Editing a minibinder against a Flavobacterium DUF4142 protein

The target was a DUF4142 domain-containing protein from Flavobacterium: MLLGAALITMTLGATSCKDNKETDPTEVAEEQNEAKFEDTNEAKEEDAEYFVFAADLNMKEIELAKLAQQKSTNAEVRAFAEILFNDHTKAMEDLKKNAELKNISLPTALSEDGKEVYDKLSKEKTEDFDKKYVDMMVDGHEEAVKKMEKASEEANDEEIKMWAADMLPTLKTHYNEAVRLQDLIKEMK

The starting minibinder was: METAEQRFEHLLALLARAFDGSLDRKIKEKGGSLTAAQFIEHIESFKAYVVKEFDLFIEEEKKRAQ

Modelled complex:
């Protein structure tokens, strides 16, 4: 009944198994940044959250764009997905270089939410796929624009402000095209 | 609202952007430049892509006309 387990807990794989297999990759990256900066540069720890957000966004957009290339039957949606794939691939590459220079940890896999969004879209029927994908692009880019606007105004590091400001024109162009396609799809009946 | 001509012009603009992005990515993958053979291979791949996009666009416009 009472096993006295306190003595062997150091050798149990409980912490390694639970921490590594079930922790959201964005949470892991945020914990790594906290460990790096908490005692020496709290402003940098706060700013690192913008990079973690952008990494998860870019990885999600890349994977969803691949699905759209495979499953969309609308020429404009497919061309838009190709643009998103290229732009977010480039943005992720640029982000990785900046993160390395600033010693900021990034997630290397989709968040739990990103995987869930991918799974839902991957199961969408052909006749509903384009609407679902474009709706996701509207919602996701609206959030991304708001986050990057905030970073461009409120980040502590001037280079991070500039990075966020530099991303905004592309994200706004994506958002505007997603909205146009959303309207186009609604009018196809 | 939009005419078929306006939608097609927009598709062409998107395809031009898609080409530029895919070419830039290919150039980076090959170390900063493409040989003539590599560029031709890229064009051939993009040509196949464009043909598919035109076919899809035509089918969508036929549906709108019904």

All structures and binding effects here were computed rather than measured, and they may be mistaken.

We began with Arg17Gln and Arg25Tyr, both in the binder's first helix. Arg17 had rested against target Ile83, while Arg25 had paired with Glu82, leaned on Phe85 and hydrogen-bonded to Asn86. Per the model, these edits probably lowered affinity sharply, and the candidate could not be placed reliably. Losing the salt bridge may have contributed, but the starting design, our baseline, stayed without either edit being singled out.

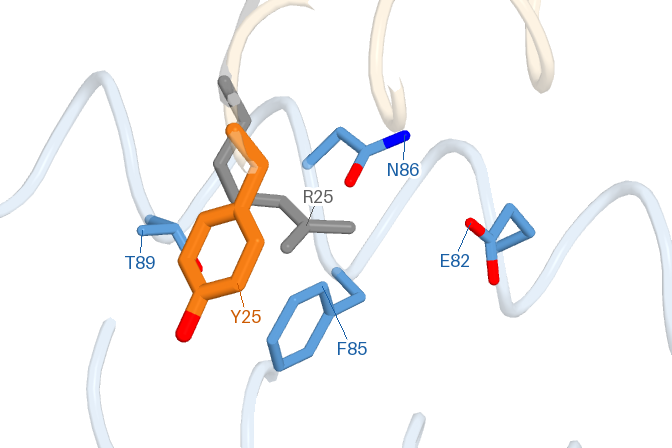
Arg25Tyr is shown near target Glu82, Phe85, Asn86 and Thr89, with the old side chain gray, the new one orange and the target's residues blue. Dashes in these pictures mark polar contacts in a single prediction; the discussion ignores those that don't recur across predictions.

Next came Leu15Ser, at a first-helix position that only grazed target Ala79. Affinity was estimated to be close to the baseline's, and the edit was not kept. Serine grazed Ala79 too, suggesting that leucine's bulk added little there, although binder Tyr49 lost its hydrogen bond to the backbone of target Arg78.

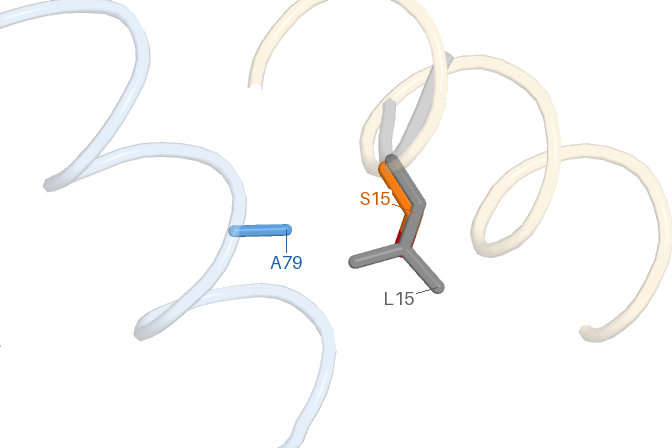
Leu15Ser is shown beside target Ala79.

The third candidate combined His10Trp, Arg17Asp and, in the second helix, Glu60Tyr. His10 had hydrogen-bonded to target Glu177 and Arg180, Arg17 had met Ile83, and Glu60 had skimmed Thr73, Asn74 and Met188. What these edits did to predicted binding was weaken it greatly, leaving no dependable arrangement. Tryptophan may have been too bulky for histidine's polar niche, though it was not tested alone.

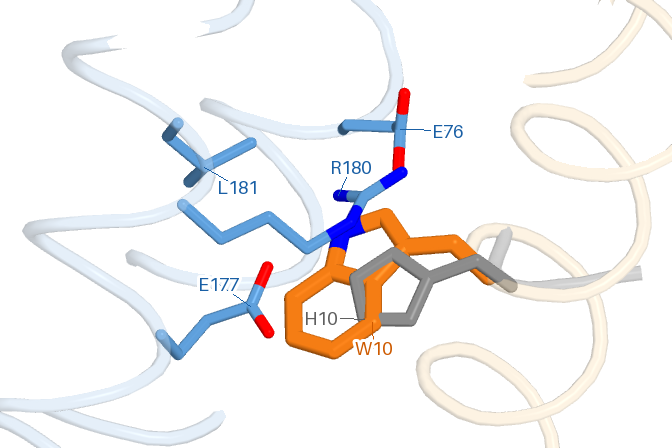
His10Trp, laid onto the earlier design's pose, is shown with target Glu76, Glu177, Arg180 and Leu181.

Then we had Arg7Lys, where the first-helix arginine lay against target Leu184. Judged against the baseline, the modelled hold was looser. Lysine still reached Leu184 and binder Tyr49 gained a hydrogen bond to target Gln69, but binder Lys52 left target Arg78, and binder Leu56 left Thr73 and Ala75. Even with the charge preserved, the second helix seemed to sit differently.

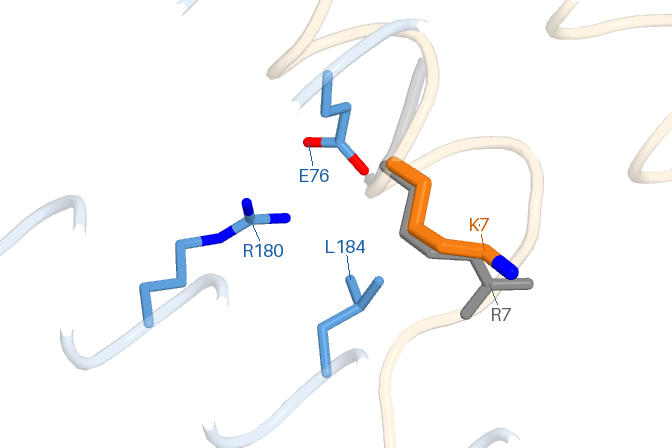
Arg7Lys is shown near target Glu76, Arg180 and Leu184.

Arg17Ser, Arg25Ile and Leu56Ala came together. The arginines had covered the target's surface from Glu82 to Asn86, and Leu56, in the second helix, had nestled against Thr73, Ala75 and Arg78. If these edits went ahead, the baseline was predicted to be by far the better binder. The candidate had no trustworthy placement, perhaps because shorter side chains withdrew support from both helices at once.

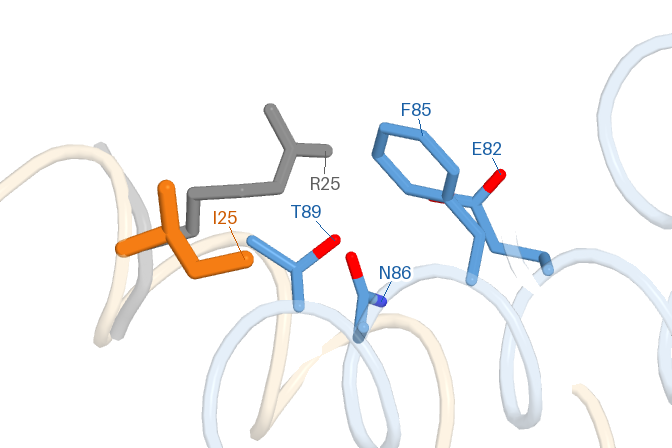
Arg25Ile, overlaid on the earlier design's pose, appears with target Glu82, Phe85, Asn86 and Thr89.

We turned to His10Asp with Leu14Ser. His10 had bridged target Glu177 and Arg180, and Leu14, one turn along, had sat among Glu76, Ala79, Ile83 and Glu177. The model indicated that the pair probably cut affinity severely, and it settled on no clear complex. Aspartate may have repelled Glu177, and serine may have left leucine's space unfilled.

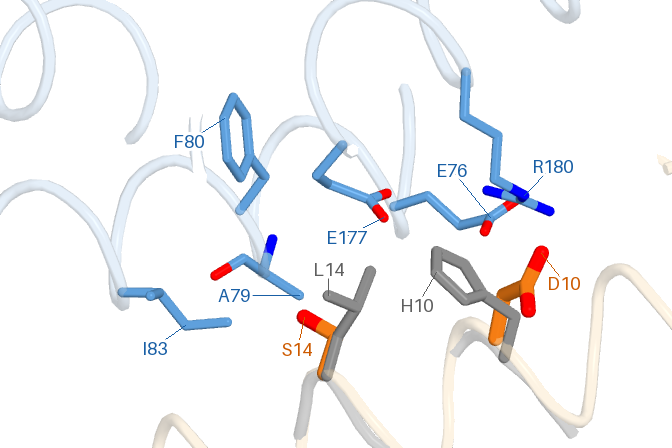
Leu14Ser and His10Asp, laid onto the earlier pose, are shown with target Glu76, Ala79, Phe80, Ile83, Glu177 and Arg180.

Another candidate carried Met1His, Leu14His and Lys28Tyr. Met1, in the opening loop, had brushed target Glu187, Leu14 had filled the space by Ala79 and Ile83, and Lys28, farther along the first helix, had formed a salt bridge with Glu93. Estimated affinity fell far below the baseline's, with the placement uncertain. A polar ring in a greasy spot and a lost charge pair were both plausible causes.

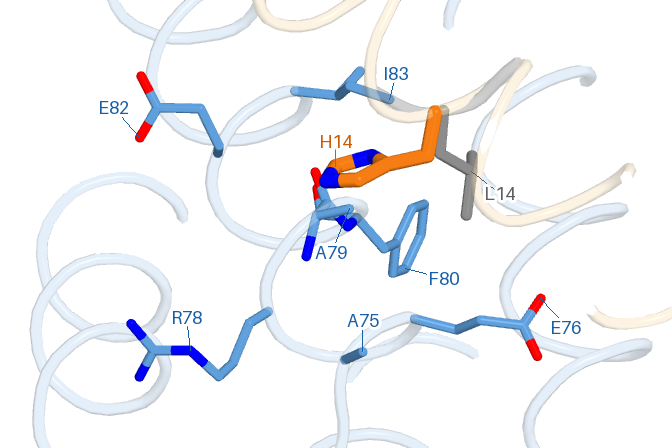
Leu14His, superimposed on the earlier pose, is shown among target Glu76, Ala79, Phe80 and Ile83.

Lys28Arg changed that same partner of target Glu93 on its own. Its predicted effect was to strengthen binding, and it became the baseline. Arginine kept the salt bridge and also lay against target Lys90, probably helped by its longer reach and broad tip. Elsewhere, binder Glu60 gained a hydrogen bond to target Asn74, while drawing near the like-charged Glu76.

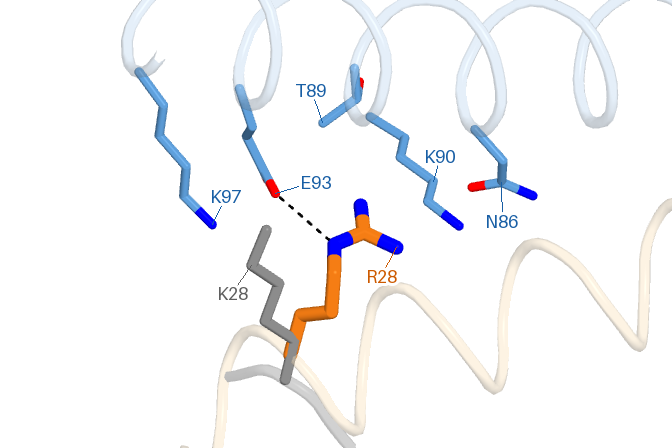
Lys28Arg is shown with target Asn86, Thr89, Lys90, Glu93 and Lys97.

Arg25Val followed. In this baseline, Arg25 touched target Phe85 and hydrogen-bonded to Asn86. The candidate's computed grip was looser than the baseline's. Valine met Asn86 and Thr89, but its short hydrocarbon side chain could offer no hydrogen bond and missed Phe85. New links from binder His10 to target Glu76 and from binder Arg28 to target Asp94 apparently did not compensate.

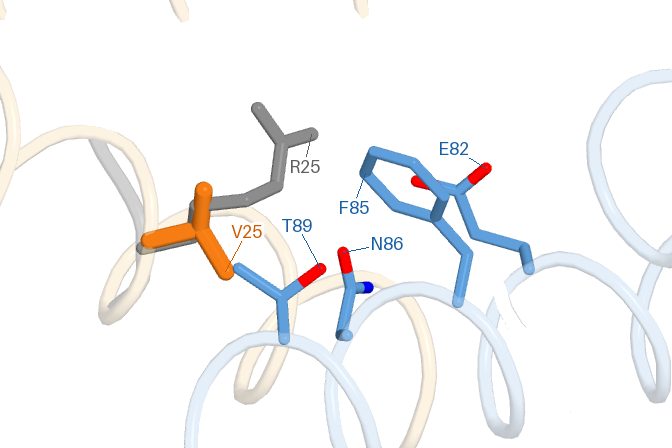
Arg25Val is shown beside target Glu82, Phe85, Asn86 and Thr89.

His10Asn, Gly21Asn and Arg28Gln all fell in the first helix. His10 had bonded to target Glu177 and Arg180, Gly21 had just reached Asn86, and Arg28 had engaged Lys90 and Glu93. With these edits, the baseline was expected to remain much the better binder, and no reliable complex emerged. Neutral glutamine could not keep the salt bridge, though either asparagine might have shared the blame.

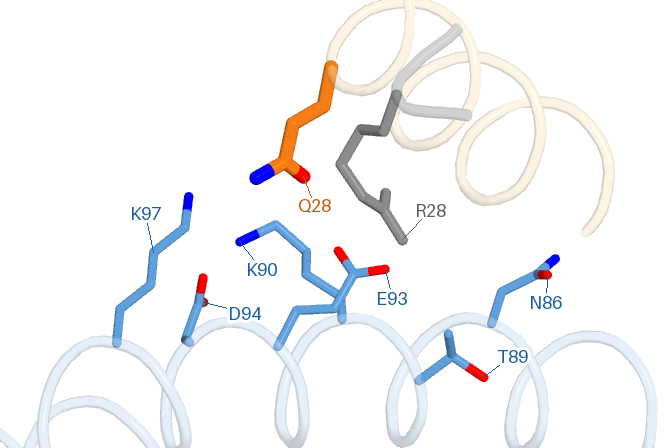
Arg28Gln is shown near target Lys90, Glu93, Asp94 and Lys97.

In the second helix we tried Tyr49Phe, Glu60Gln and Arg64His. Tyr49 had bonded to the backbone of target Arg78, and Arg64 had rested on Met188. Glu60 had touched Met188 and bonded to Asn74 and the Ala75 backbone, close to Glu76. Per the model, the trio probably boosted affinity, and it became the baseline. Phe49 lay against target Glu82, His64 stayed on Met188, and Gln60 kept the backbone bond, while binder His10 gained one to Glu76. Removing a negative charge beside Glu76 may have helped, but no edit was isolated.

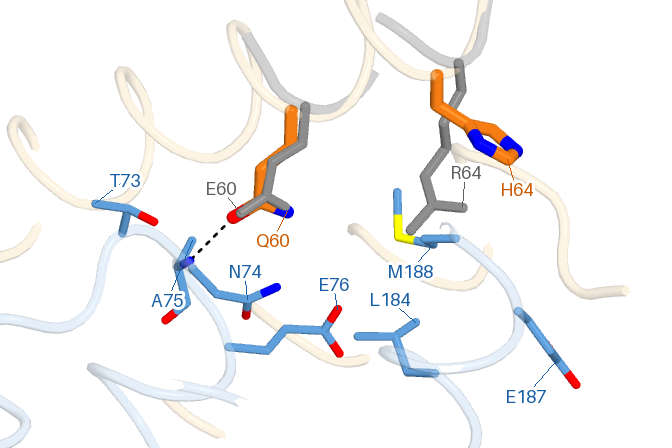
Glu60Gln and Arg64His are shown with target Asn74, Ala75, Glu76, Leu184 and Met188.

The next candidate held Leu15Phe, Arg17Met and Phe49Gln, at positions that had respectively grazed target Ala79, met Ile83 and leaned on Glu82. Its affinity was estimated to be lower than the baseline's. Phe15 sat more fully on Ala79, Met17 kept Ile83, and Gln49 hydrogen-bonded to Glu82. Yet binder Arg25 lost the salt bridge to Glu82 it had in this baseline, and binder His10 and Lys52 lost contact with Glu76 through a hydrogen bond and with Arg78 through packing, respectively. Those losses may have outweighed the gains.

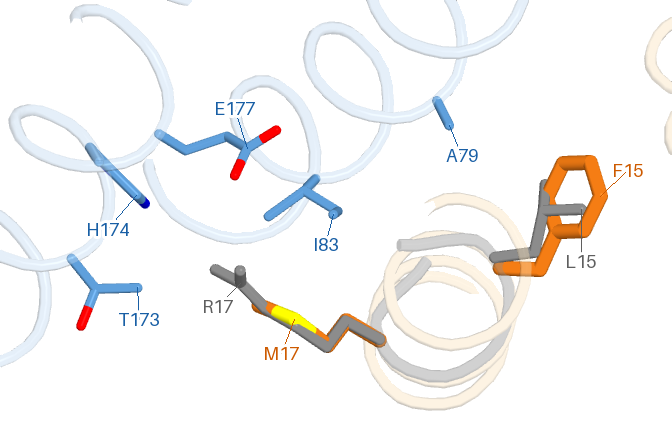
Arg17Met and Leu15Phe are shown near target Ala79, Ile83, Thr173, His174 and Glu177.

Arg28His was paired with Lys52Gln. Arg28 had engaged target Lys90 and Glu93, and Lys52, in the second helix, had lain along Arg78. What the pair did to modelled binding was weaken it. His28 hydrogen-bonded to Glu93 and Gln52 to Arg78, but the salt bridges from binder positions 25 and 28 disappeared. Hydrogen bonds were perhaps poor substitutes on this acidic stretch.

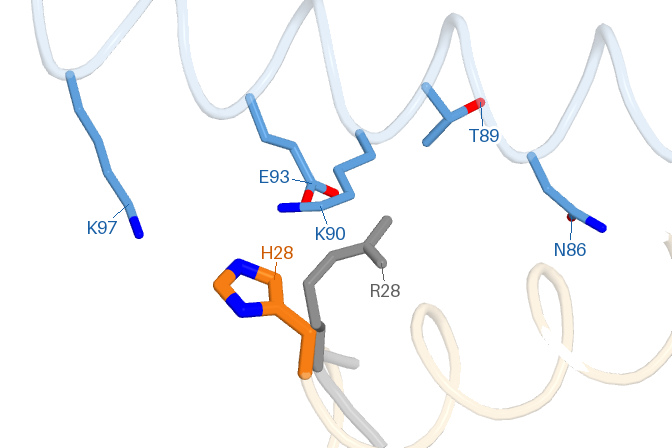
Arg28His is shown with target Asn86, Thr89, Lys90, Glu93 and Lys97.

Glu2Ile replaced a residue in the opening loop that formed a salt bridge with target Arg180. Against the baseline, the predicted hold was neither firmer nor looser, and Glu2 stayed. Ile2 instead made a backbone hydrogen bond to target Glu187, suggesting that this end of the binder could trade partners cheaply.

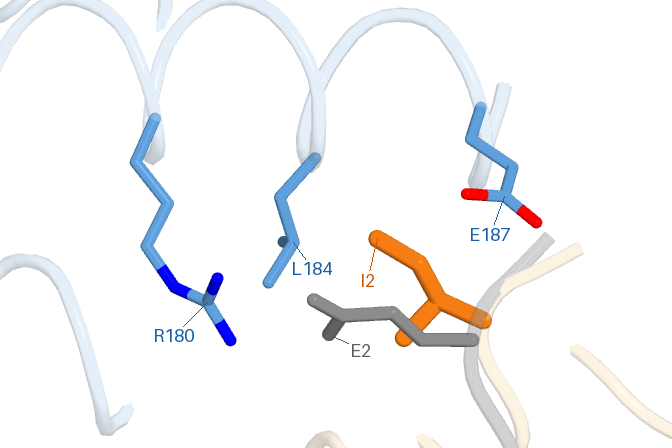
Glu2Ile is shown near target Arg180, Leu184 and Glu187.

Then came Ser22Leu, Arg25Phe and Phe49Met. Ser22, in the first helix, had skimmed target Glu82 and Asn86, Arg25 had bonded to both, and Phe49 had rested on Glu82. Were these adopted, the baseline was predicted to be the far better binder. The model could not position the candidate with confidence, possibly because greasy side chains now faced polar groups that needed partners.

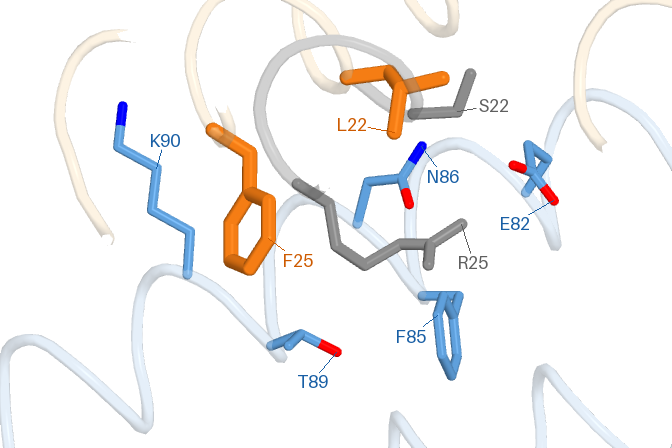
Arg25Phe and Ser22Leu are shown with target Glu82, Phe85, Asn86, Thr89 and Lys90.

Glu53His and Gln60Val both lay in the second helix. Glu53 had touched target Ala75 and formed a salt bridge with Arg78, while Gln60 had met Asn74 and bonded to the Ala75 backbone. According to the model, the pair probably reduced affinity. His53 lay against Ala75, Arg78 and Ala79 without bonding, Val60 only brushed Thr73 and Met188, and binder Lys52 left Arg78. Depriving Arg78 of a polar partner may have mattered.

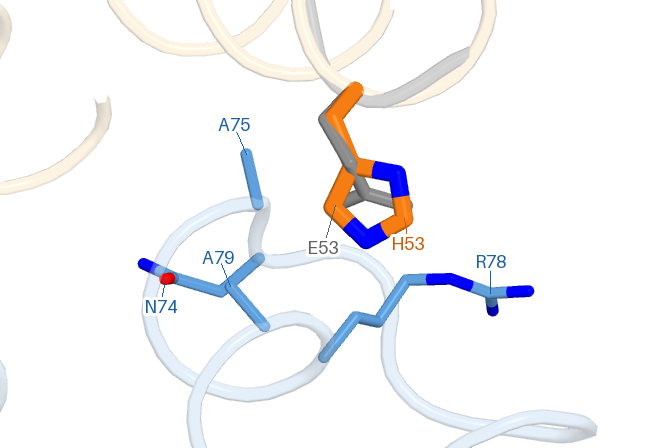
Glu53His is shown beside target Asn74, Ala75, Arg78 and Ala79.

Glu53Gln came with Glu61Gln, also in the second helix. Glu53 had paired with target Arg78, and Glu61 had hardly reached Met188. Affinity was estimated to be higher than the baseline's, and both edits were kept. Gln53 hydrogen-bonded to Arg78, Gln61 made no lasting contact, and binder Arg7 gained a salt bridge with target Glu76. Binder His10 lost its bond to Glu76, and Gln60 let go of Asn74 and Ala75. Shedding negative charge may have suited this glutamate-rich site, though the contacts alone did not explain the gain.

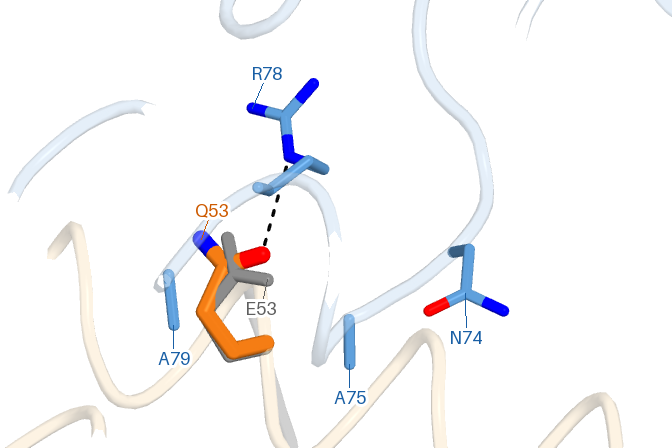
Glu53Gln is shown beside target Asn74, Ala75, Arg78 and Ala79.

That candidate was the best overall, carrying Lys28Arg, Tyr49Phe, Glu53Gln, Glu60Gln, Glu61Gln and Arg64His. It was predicted to bind far better than the start, with a confidently modelled interface: METAEQRFEHLLALLARAFDGSLDRKIREKGGSLTAAQFIEHIESFKAFVVKQFDLFIEQQKKHAQ

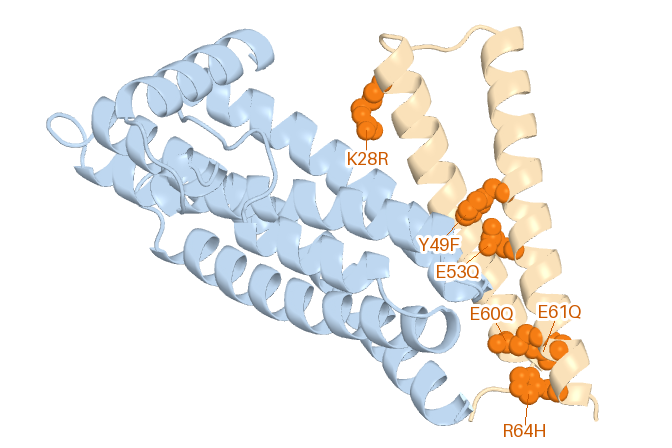
The whole final complex is shown with the target pale blue, the binder pale orange and the side chains that differ from the start as orange spheres.

So what did this target want? The predictions favored a hydrophobic center, with binder Leu11, Leu14 and Leu56 covering the target's surface around Ala75, Ala79 and Ile83, and His10 bonding to target Glu177 and Arg180, although none of these was edited alone. They favored arginine at binder position 7, by target Glu76 and Leu184, at 25, by Glu82, Phe85 and Asn86, and at 28, by Glu93. On the second helix they favored, as groups of edits, phenylalanine at 49, histidine at 64 and neutral glutamines at 53, 60 and 61, with 53 still bonding to target Arg78. Binder positions 2 and 15 tolerated the changes tried. The predictions argued against shortening or neutralizing those arginines and, less certainly, against replacing His10 or Arg17 or putting a polar side chain at 14.